The surface that this nanobody covered on its target, a DUF424 domain-containing protein from Methanosarcinaceae, was built mostly from strands, with a few helix and loop residues. It offered aromatic and aliphatic side chains interspersed with polar ones.

Target sequence: MYLKIYKNGGHVLVAACDKEVLGKALKHGNSVVEINEAFYGEELASEEELQKALEEATTANLFGEKTIKCAIKCGLIDPDSVIVIDCVPHAQAFRV

Starting nanobody: QVQLQESGGGLVQAGGSLRLSCTTSGFTSLLSINSWFRQAPGEEREFVGAIANGGGNTDYADSVKGRFTISRDNAKNTFYLQMNSLKTEDTAVYYCAKLVIGQVGPGYPFEFYWGQGTQVTVSS

Folding the sequences together gives this model.
């Protein structure tokens, strides 16, 4: 999985996606969501590294089946909050 | 350039209801999070609730759960805060905000954008 952590003031955003979805343009209604390298980063991370990052996150943005299964397994994402964009699972978490 | 504008604030008696609107323009990101915050005099700005712009989940502060509901109408570029069973402690300036993710210009991966606020006063 790719993982990147952003901090701005008191906010911690965790951006993570499956290896195979990086660089894709996903169709959602009349719009396109790009899984771009500048936002999700170039560095691969383990499931443990993702879990640790999500425990500190105030916001998370996740794409891909493997990434989301990891977050659900760790109890950090409710399975009912997962949506599908162009056959790719997506979830957001907010802990403000 | 992006804008958020709150409307619908005012004076209401305890136990009453009020609906706030946030009209937005200039935002193009599907990955944004639409949110409401409030600030009472002498206090820090406090989270009220949020809804993902693309669909999926909502979240609410414990103090408003079961009384407040956030909704969106993306065709109108508007999101709402329905406030029911209002209490005097709900008196505050209410701010709408968008957290924009991954669609901000160079060098800024995410940012909050804020409205100017609307006063809600709950009288006993």
């Amino acid at each position: 999985m790719y993982l990147k952590i952003y901090k701005n003031g008191g906010h911690v955003l965790v951006a993570a996606c499956d290896k195979e979805v990086l660089g894709k343009a996903l169709k959602h209604g009349n719009s396109v969501v790009e899984i771009n390298e500048a936002f999700y980063g170039e560095e691969l991370a383990s499931e443990e590294e993702l879990q640790k990052a999500l425990e500190e996150a105030t916001t998370a943005n996740l794409f891909g089946e493997k990434t989301i299964k990891c977050a659900i397994k760790c109890g950090l994402i409710d399975p009912d909050s997962v949506i599908v964009i162009d056959c790719v699972p997506h979830a957001q978490a907010f802990r403000v | 350039q992006v804008q958020l504008q709150e409307s619908g604030g005012g004076l209401v008696q305890a136990g009453g209801s009020l609906r706030l609107s946030c009209t937005t323009s200039g935002f193009t990101s599907l990955l944004s999070i639409n949110s409401w915050f409030r600030q009472a005099p002498g206090e820090e700005r406090e989270f009220v609730g949020a809804i993902a712009n693309g669909g999926g989940n909502t979240d609410y502060a414990d103090s408003v759960k079961g009384r407040f509901t956030i909704s969106r109408d993306n065709a109108k570029n508007t999101f709402y805060l329905q406030m029911n069973s209002l209490k005097t402690e709900d008196t505050a300036v209410y701010y709408c905000a968008k957290l924009v993710i991954g669609q901000v210009g160079p060098g800024y991966p995410f940012e909050f954008y804020w409205g100017q606020g609307t006063q809600v006063t709950v009288s006993s």

All structures here were predicted, and every verdict on binding came from scoring their interfaces, not from measurement.

At the start, the binder's CDR1 lay against target His28, Val33 and Phe63. Residues from CDR1 and CDR2 gathered around target Phe94, while CDR3 covered target Tyr6, Asn8, His11, Leu13, Phe39 and Thr59. Each round compared one mutation with the parent sequence, meaning the best design up to that point.

## Round 1: L31N

The predicted effect of L31N, in CDR1, was negative. Leu31 had rested against target Val33 and Phe63, with a backbone hydrogen bond to target Gln92. With asparagine, the binder could not be placed reliably. A polar amide was probably a poor partner for those two hydrophobic side chains.

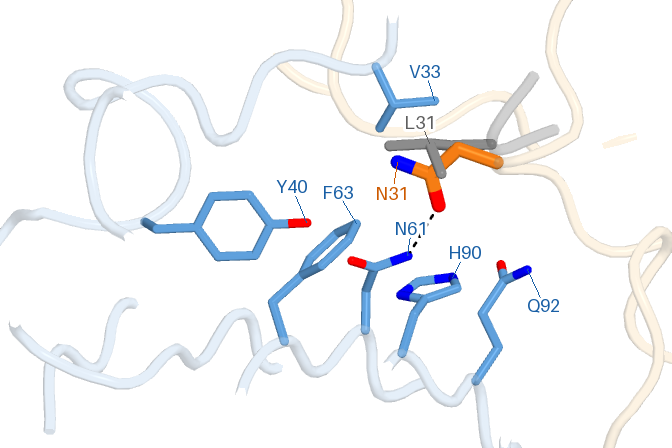
L31N, with the old side chain in gray, the new one in orange, and target residues including Val33, Phe63 and Gln92 in blue. Only one of the repeated predictions is pictured each time, with dashes for its possible hydrogen bonds; the text counts only contacts that most of the models share.

## Round 2: L30I

Next door in CDR1, L30I was predicted to be tolerated. Isoleucine touched target His28 and Val33 just as leucine had, suggesting that the position of the side chain's branch mattered little here. Ties were not carried forward, so the parent sequence stayed the same.

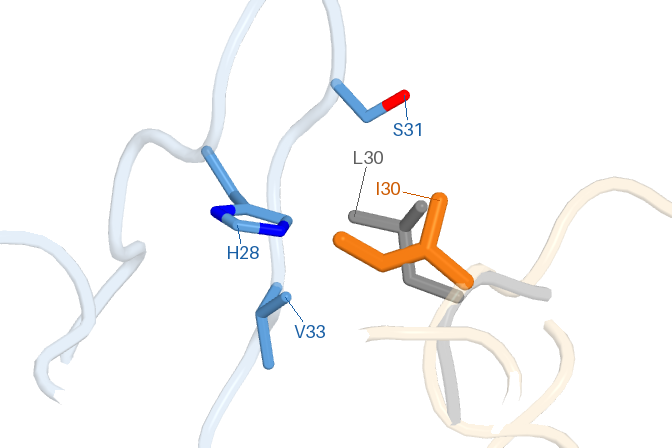
L30I beside target His28, Ser31 and Val33.

## Round 3: G102H

The CDR3 mutation G102H had a neutral predicted effect. Histidine, like glycine, only grazed target Phe39. Elsewhere, binder Gln103 gained contact with Phe39 and a hydrogen bond to the backbone of target Glu34, and binder Tyr108 met target Asn8. Binder Leu31, however, lost its backbone hydrogen bond to target Gln92, and these changes may have cancelled out.

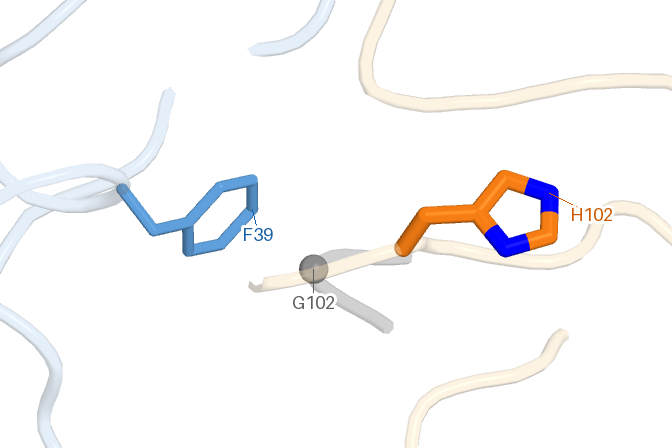
G102H shown with target Phe39.

## Round 4: L31A

L31A was inferior by the score. Leucine's contacts with target Val33, Phe63 and Gln92 gave way to an uncertain binding mode. Alanine is nonpolar but has only a methyl group, so this CDR1 position seemed to need reach as well as hydrophobicity.

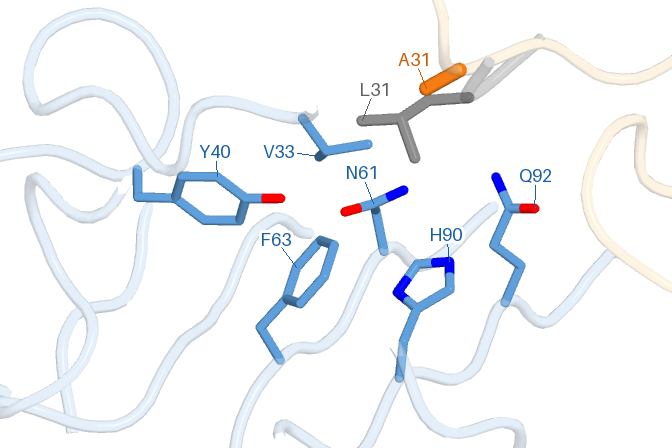
L31A laid onto the parent's pose, near target Val33, Phe63 and Gln92.

## Round 5: A52N

In CDR2, A52N was predicted to be damaging. Ala52 had sat against the ring of target Phe94, whereas the asparagine variant yielded no trustworthy complex. The larger, polar side chain may have crowded that ring or lacked hydrogen-bond partners, though one substitution could not separate these explanations.

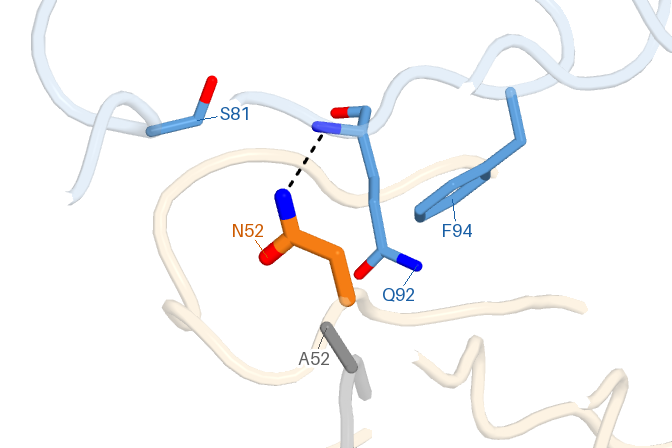
A52N with target Ser81, Gln92 and Phe94.

## Round 6: L31R

L31R had a negative predicted effect. No dependable arrangement emerged to replace the packing of this CDR1 leucine on target Val33 and Phe63. Arginine has ample length, but its charged tip is costly to remove from water, which probably made it unsuitable for a greasy patch.

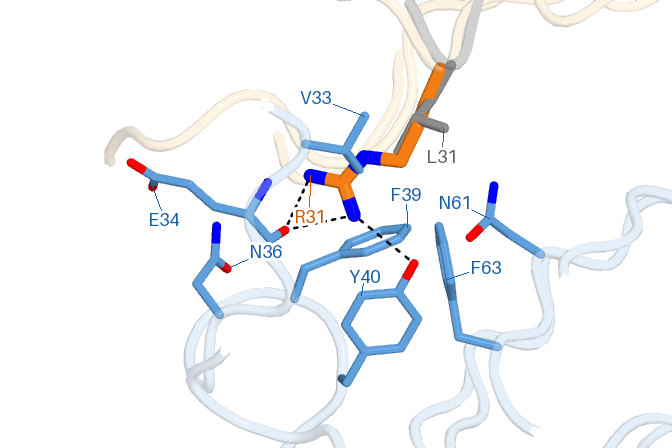
L31R among target residues including Val33, Glu34, Tyr40 and Phe63.

## Round 7: I33V

I33V, also in CDR1, was level with the parent sequence by the score. Valine is one carbon smaller than isoleucine and kept the contact with target Phe94. The extra carbon apparently contributed little, but removing it brought no benefit, and Ile33 remained.

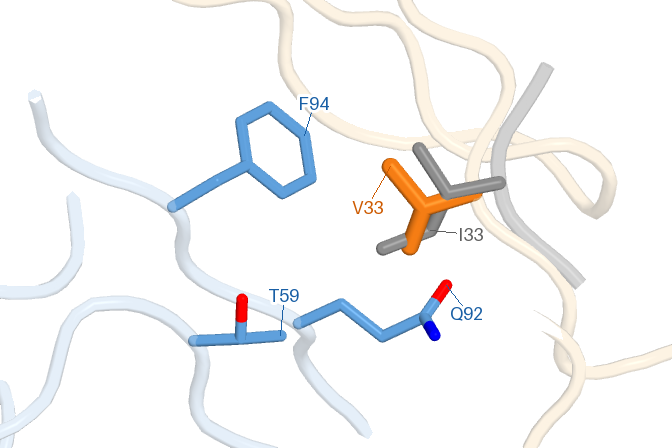
I33V near target Thr59, Gln92 and Phe94.

## Round 8: D59E

The CDR2 mutation D59E was predicted to be tolerated. Both acidic residues leaned on target Phe94, so lengthening the side chain while keeping its charge seemed to change little. The parent sequence kept Asp59.

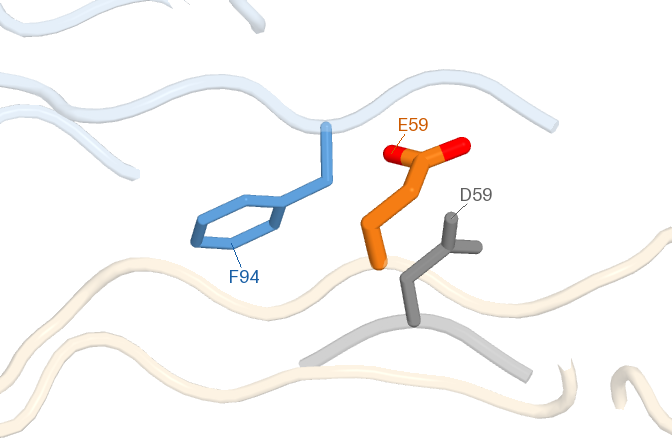
D59E next to target Phe94.

## Round 9: G55I

The predicted effect of G55I, in CDR2, was neutral. Glycine had scarcely reached target Ile83, while isoleucine lay against target Ile83, Ile85 and His90. Meanwhile, binder Leu30 lost contact with target His28, which may have offset the added hydrophobic packing. The mutation was not kept.

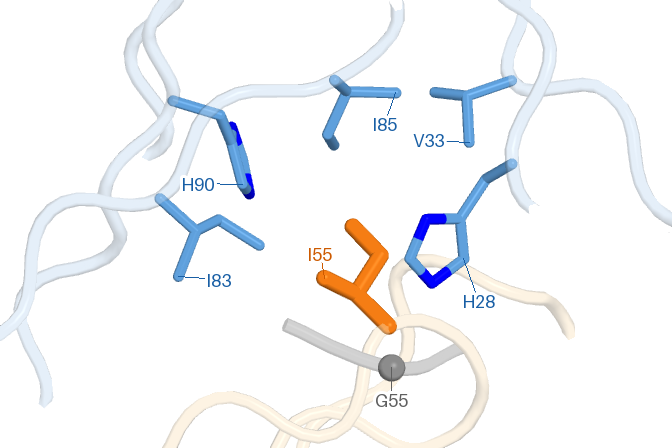
G55I with the old binder laid onto the new pose, near target His28, Ile83, Ile85 and His90.

## Round 10: P109G

P109G, in CDR3, was predicted to be advantageous and entered the parent sequence. Proline had pressed against target Tyr6 and Phe39, whereas glycine only brushed those two and target Leu13. The neighbouring binder residue Tyr108, however, now settled against target Asn36, Ala38 and Phe39.

Proline restricts the backbone, while glycine allows it many conformations. That freedom plausibly let the loop bring its tyrosine onto the target, showing how a residue can give up contacts of its own and still help through a neighbour.

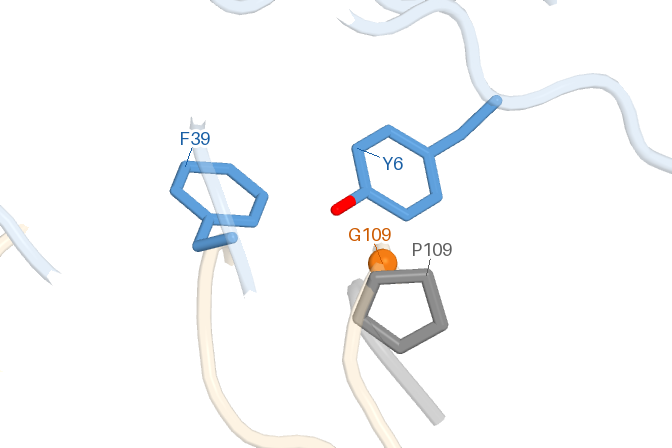
P109G beside target Tyr6 and Phe39.

## Round 11: I101L

I101L tied with the new parent sequence by the score. At this CDR3 position, both isomers contacted target Leu13, Phe39 and Asn61. The site appeared to accept either shape of a medium-sized aliphatic side chain, and Ile101 stayed.

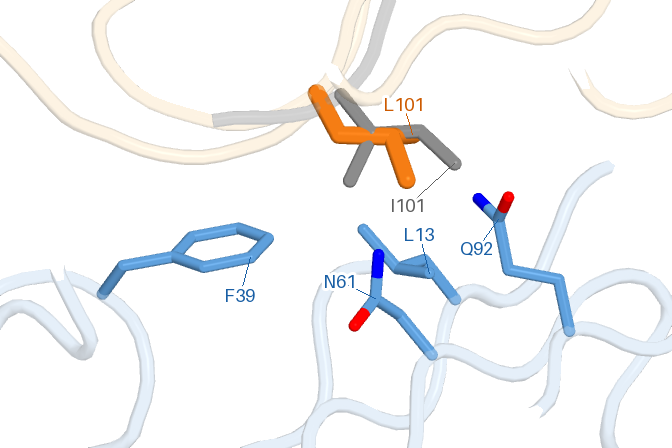
I101L with target Leu13, Phe39 and Asn61.

## Round 12: L31Y

L31Y was predicted to be severely damaging. In this parent sequence, Leu31 of CDR1 still lay against target Val33 and Phe63, but the tyrosine variant had no well-defined placement. Its rigid ring and polar hydroxyl may have been too much for a space that suited leucine.

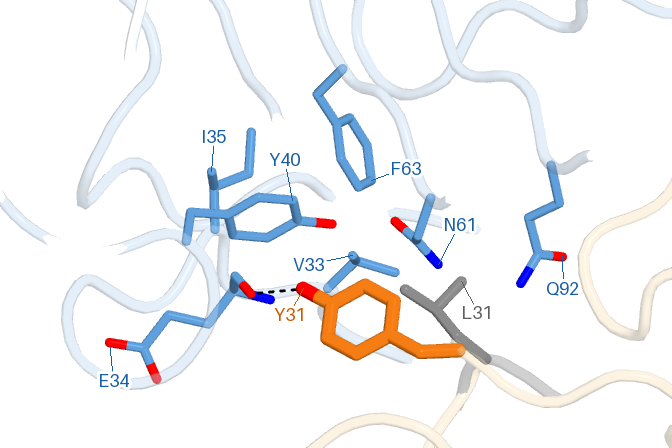
L31Y among target residues including Val33, Ile35, Tyr40 and Phe63.

## Round 13: L99R

In CDR3, the predicted effect of L99R was strongly negative. Leucine had contacted target Thr59, and with arginine the modelled complex was too uncertain to interpret. A long, charged side chain was perhaps hard to accommodate there, although the leucine's contact alone did not explain so large a drop.

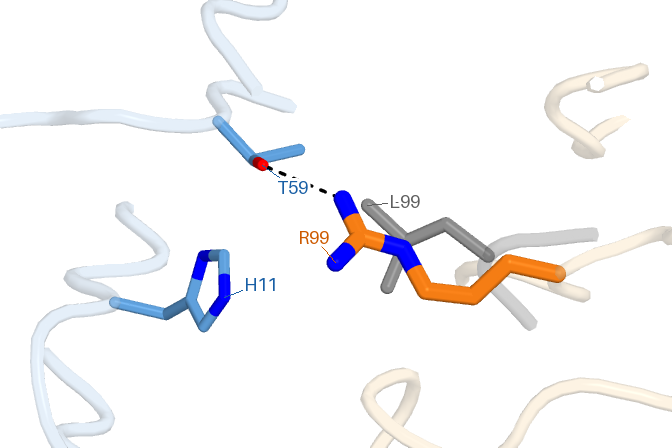
L99R near target His11 and Thr59.

## Round 14: L31N

L31N, now made in the parent sequence carrying Gly109, was far inferior by the score. Where leucine had covered target Val33 and Phe63, asparagine again left the binder without a convincing position. The altered CDR3 evidently did not compensate for a polar residue at this spot in CDR1.

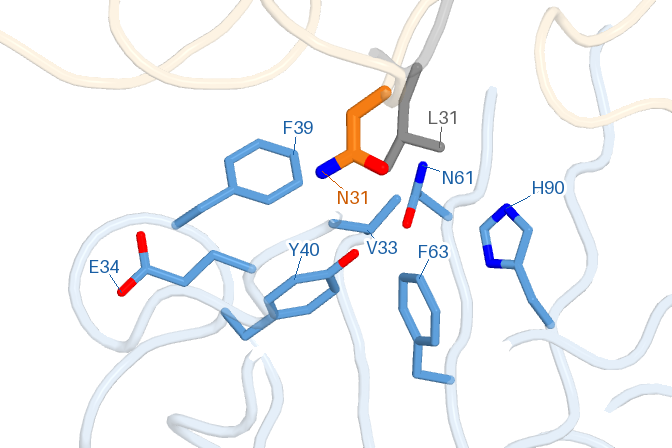
L31N with target residues including Val33, Phe39 and Phe63.

## Round 15: G54L

The CDR2 mutation G54L had a positive predicted effect and was carried forward with P109G. Glycine had made only glancing contact with target Ile83, while leucine reached target His28. A histidine ring can pack against aliphatic groups, so the gain probably came from covering surface that glycine could not.

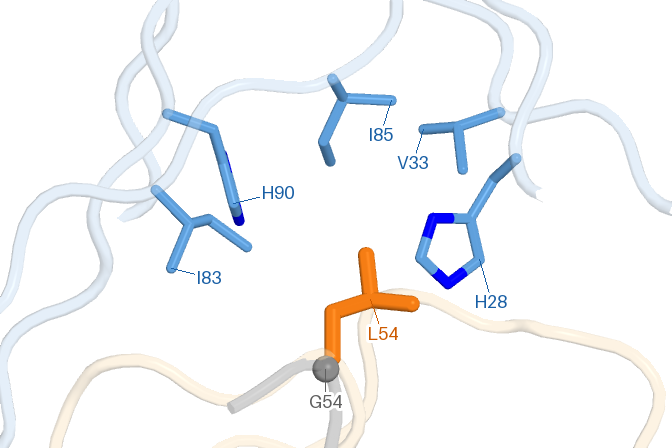
G54L near target His28, Ile83 and Ile85.

## Round 16: L54F

At the same position, L54F was predicted to be damaging, so Leu54 stayed. Phenylalanine kept the contact with target His28 and added target Val33 and Ile85. These contacts did not account for the decline, though the bulkier, flatter ring may have fitted less comfortably than leucine.

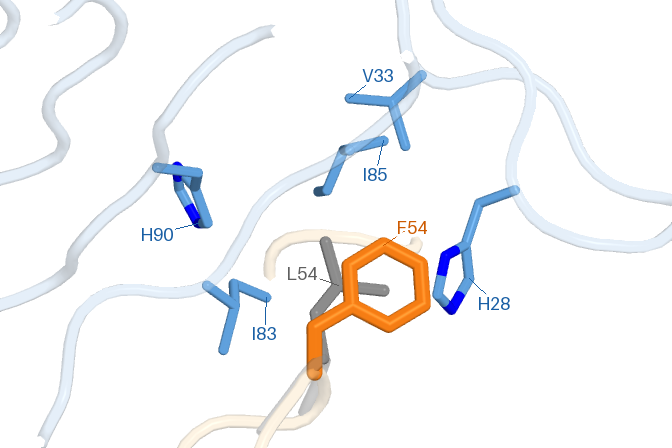
L54F beside target His28, Val33 and Ile85.

## Round 17: G55S

G55S, in CDR2, was superior by the score and was kept. Serine rested against target Ile83, which glycine had merely skimmed. Around it, binder Ala52 regained contact with target Phe94, binder Leu54 reached target Ile85, and binder Asn57 formed a hydrogen bond to the backbone of target Ser81. In exchange, Asn57 lost its hydrogen bond to the backbone of target Gln92 and its contact with Phe94, and binder Leu31 parted from target Val33.

A small side chain may have nudged the loop into a better overall fit. Isoleucine had been neutral here, but in a different parent sequence, so the two were not directly comparable.

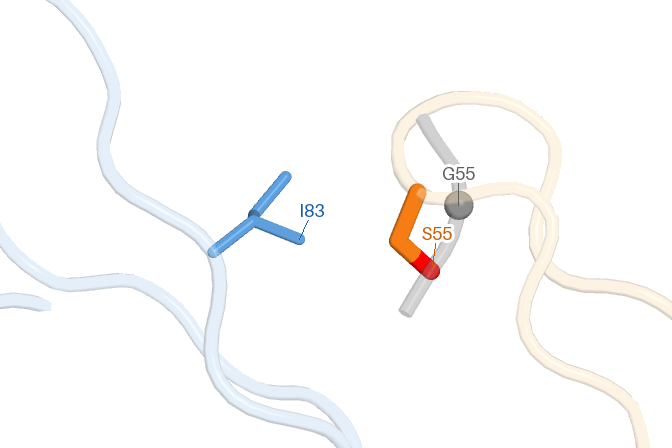
G55S next to target Ile83.

## The final design

The best design overall combined P109G, G54L and G55S, and it was far superior to the start by the score. Its interface was predicted with confidence.

Final nanobody: QVQLQESGGGLVQAGGSLRLSCTTSGFTSLLSINSWFRQAPGEEREFVGAIANLSGNTDYADSVKGRFTISRDNAKNTFYLQMNSLKTEDTAVYYCAKLVIGQVGPGYGFEFYWGQGTQVTVSS

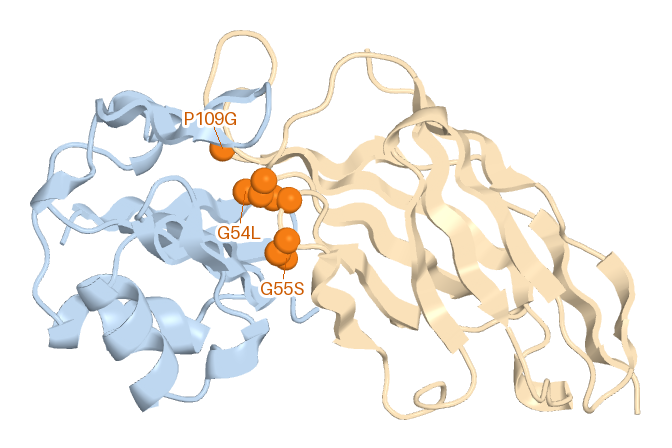
The whole final complex, with the target in pale blue, the binder in pale orange and the side chains that differ from the start as orange spheres.

## What the predictions favored

The predictions favored aliphatic side chains of moderate size on the binder. Leu31, finally positioned against target Phe63 with a backbone hydrogen bond to target Gln92, outranked small, polar, charged and aromatic replacements. Leucine was also preferred to arginine at binder position 99, against target Thr59, and to glycine or phenylalanine at position 54, against target His28 and Ile85. Either isoleucine or leucine served at position 101.

Around target Phe94, the binder did better with alanine than asparagine at position 52, while positions 33 and 59 accepted conservative swaps. Nearby, serine was preferred to glycine at binder position 55, beside target Ile83. In CDR3, glycine was favored over proline at position 109, with binder Tyr108 lying on target Ala38 and Phe39 and hydrogen-bonding to target Asn36. Binder Phe110 and Phe112 covered the strand residues around target His11, and framework Phe47 met target Val96, although none of these binder aromatics was varied.

The changes to avoid, by these predictions, were replacing binder Leu31, putting larger polar or charged side chains at positions 52 and 99, and adding bulk simply because it touched more of the target.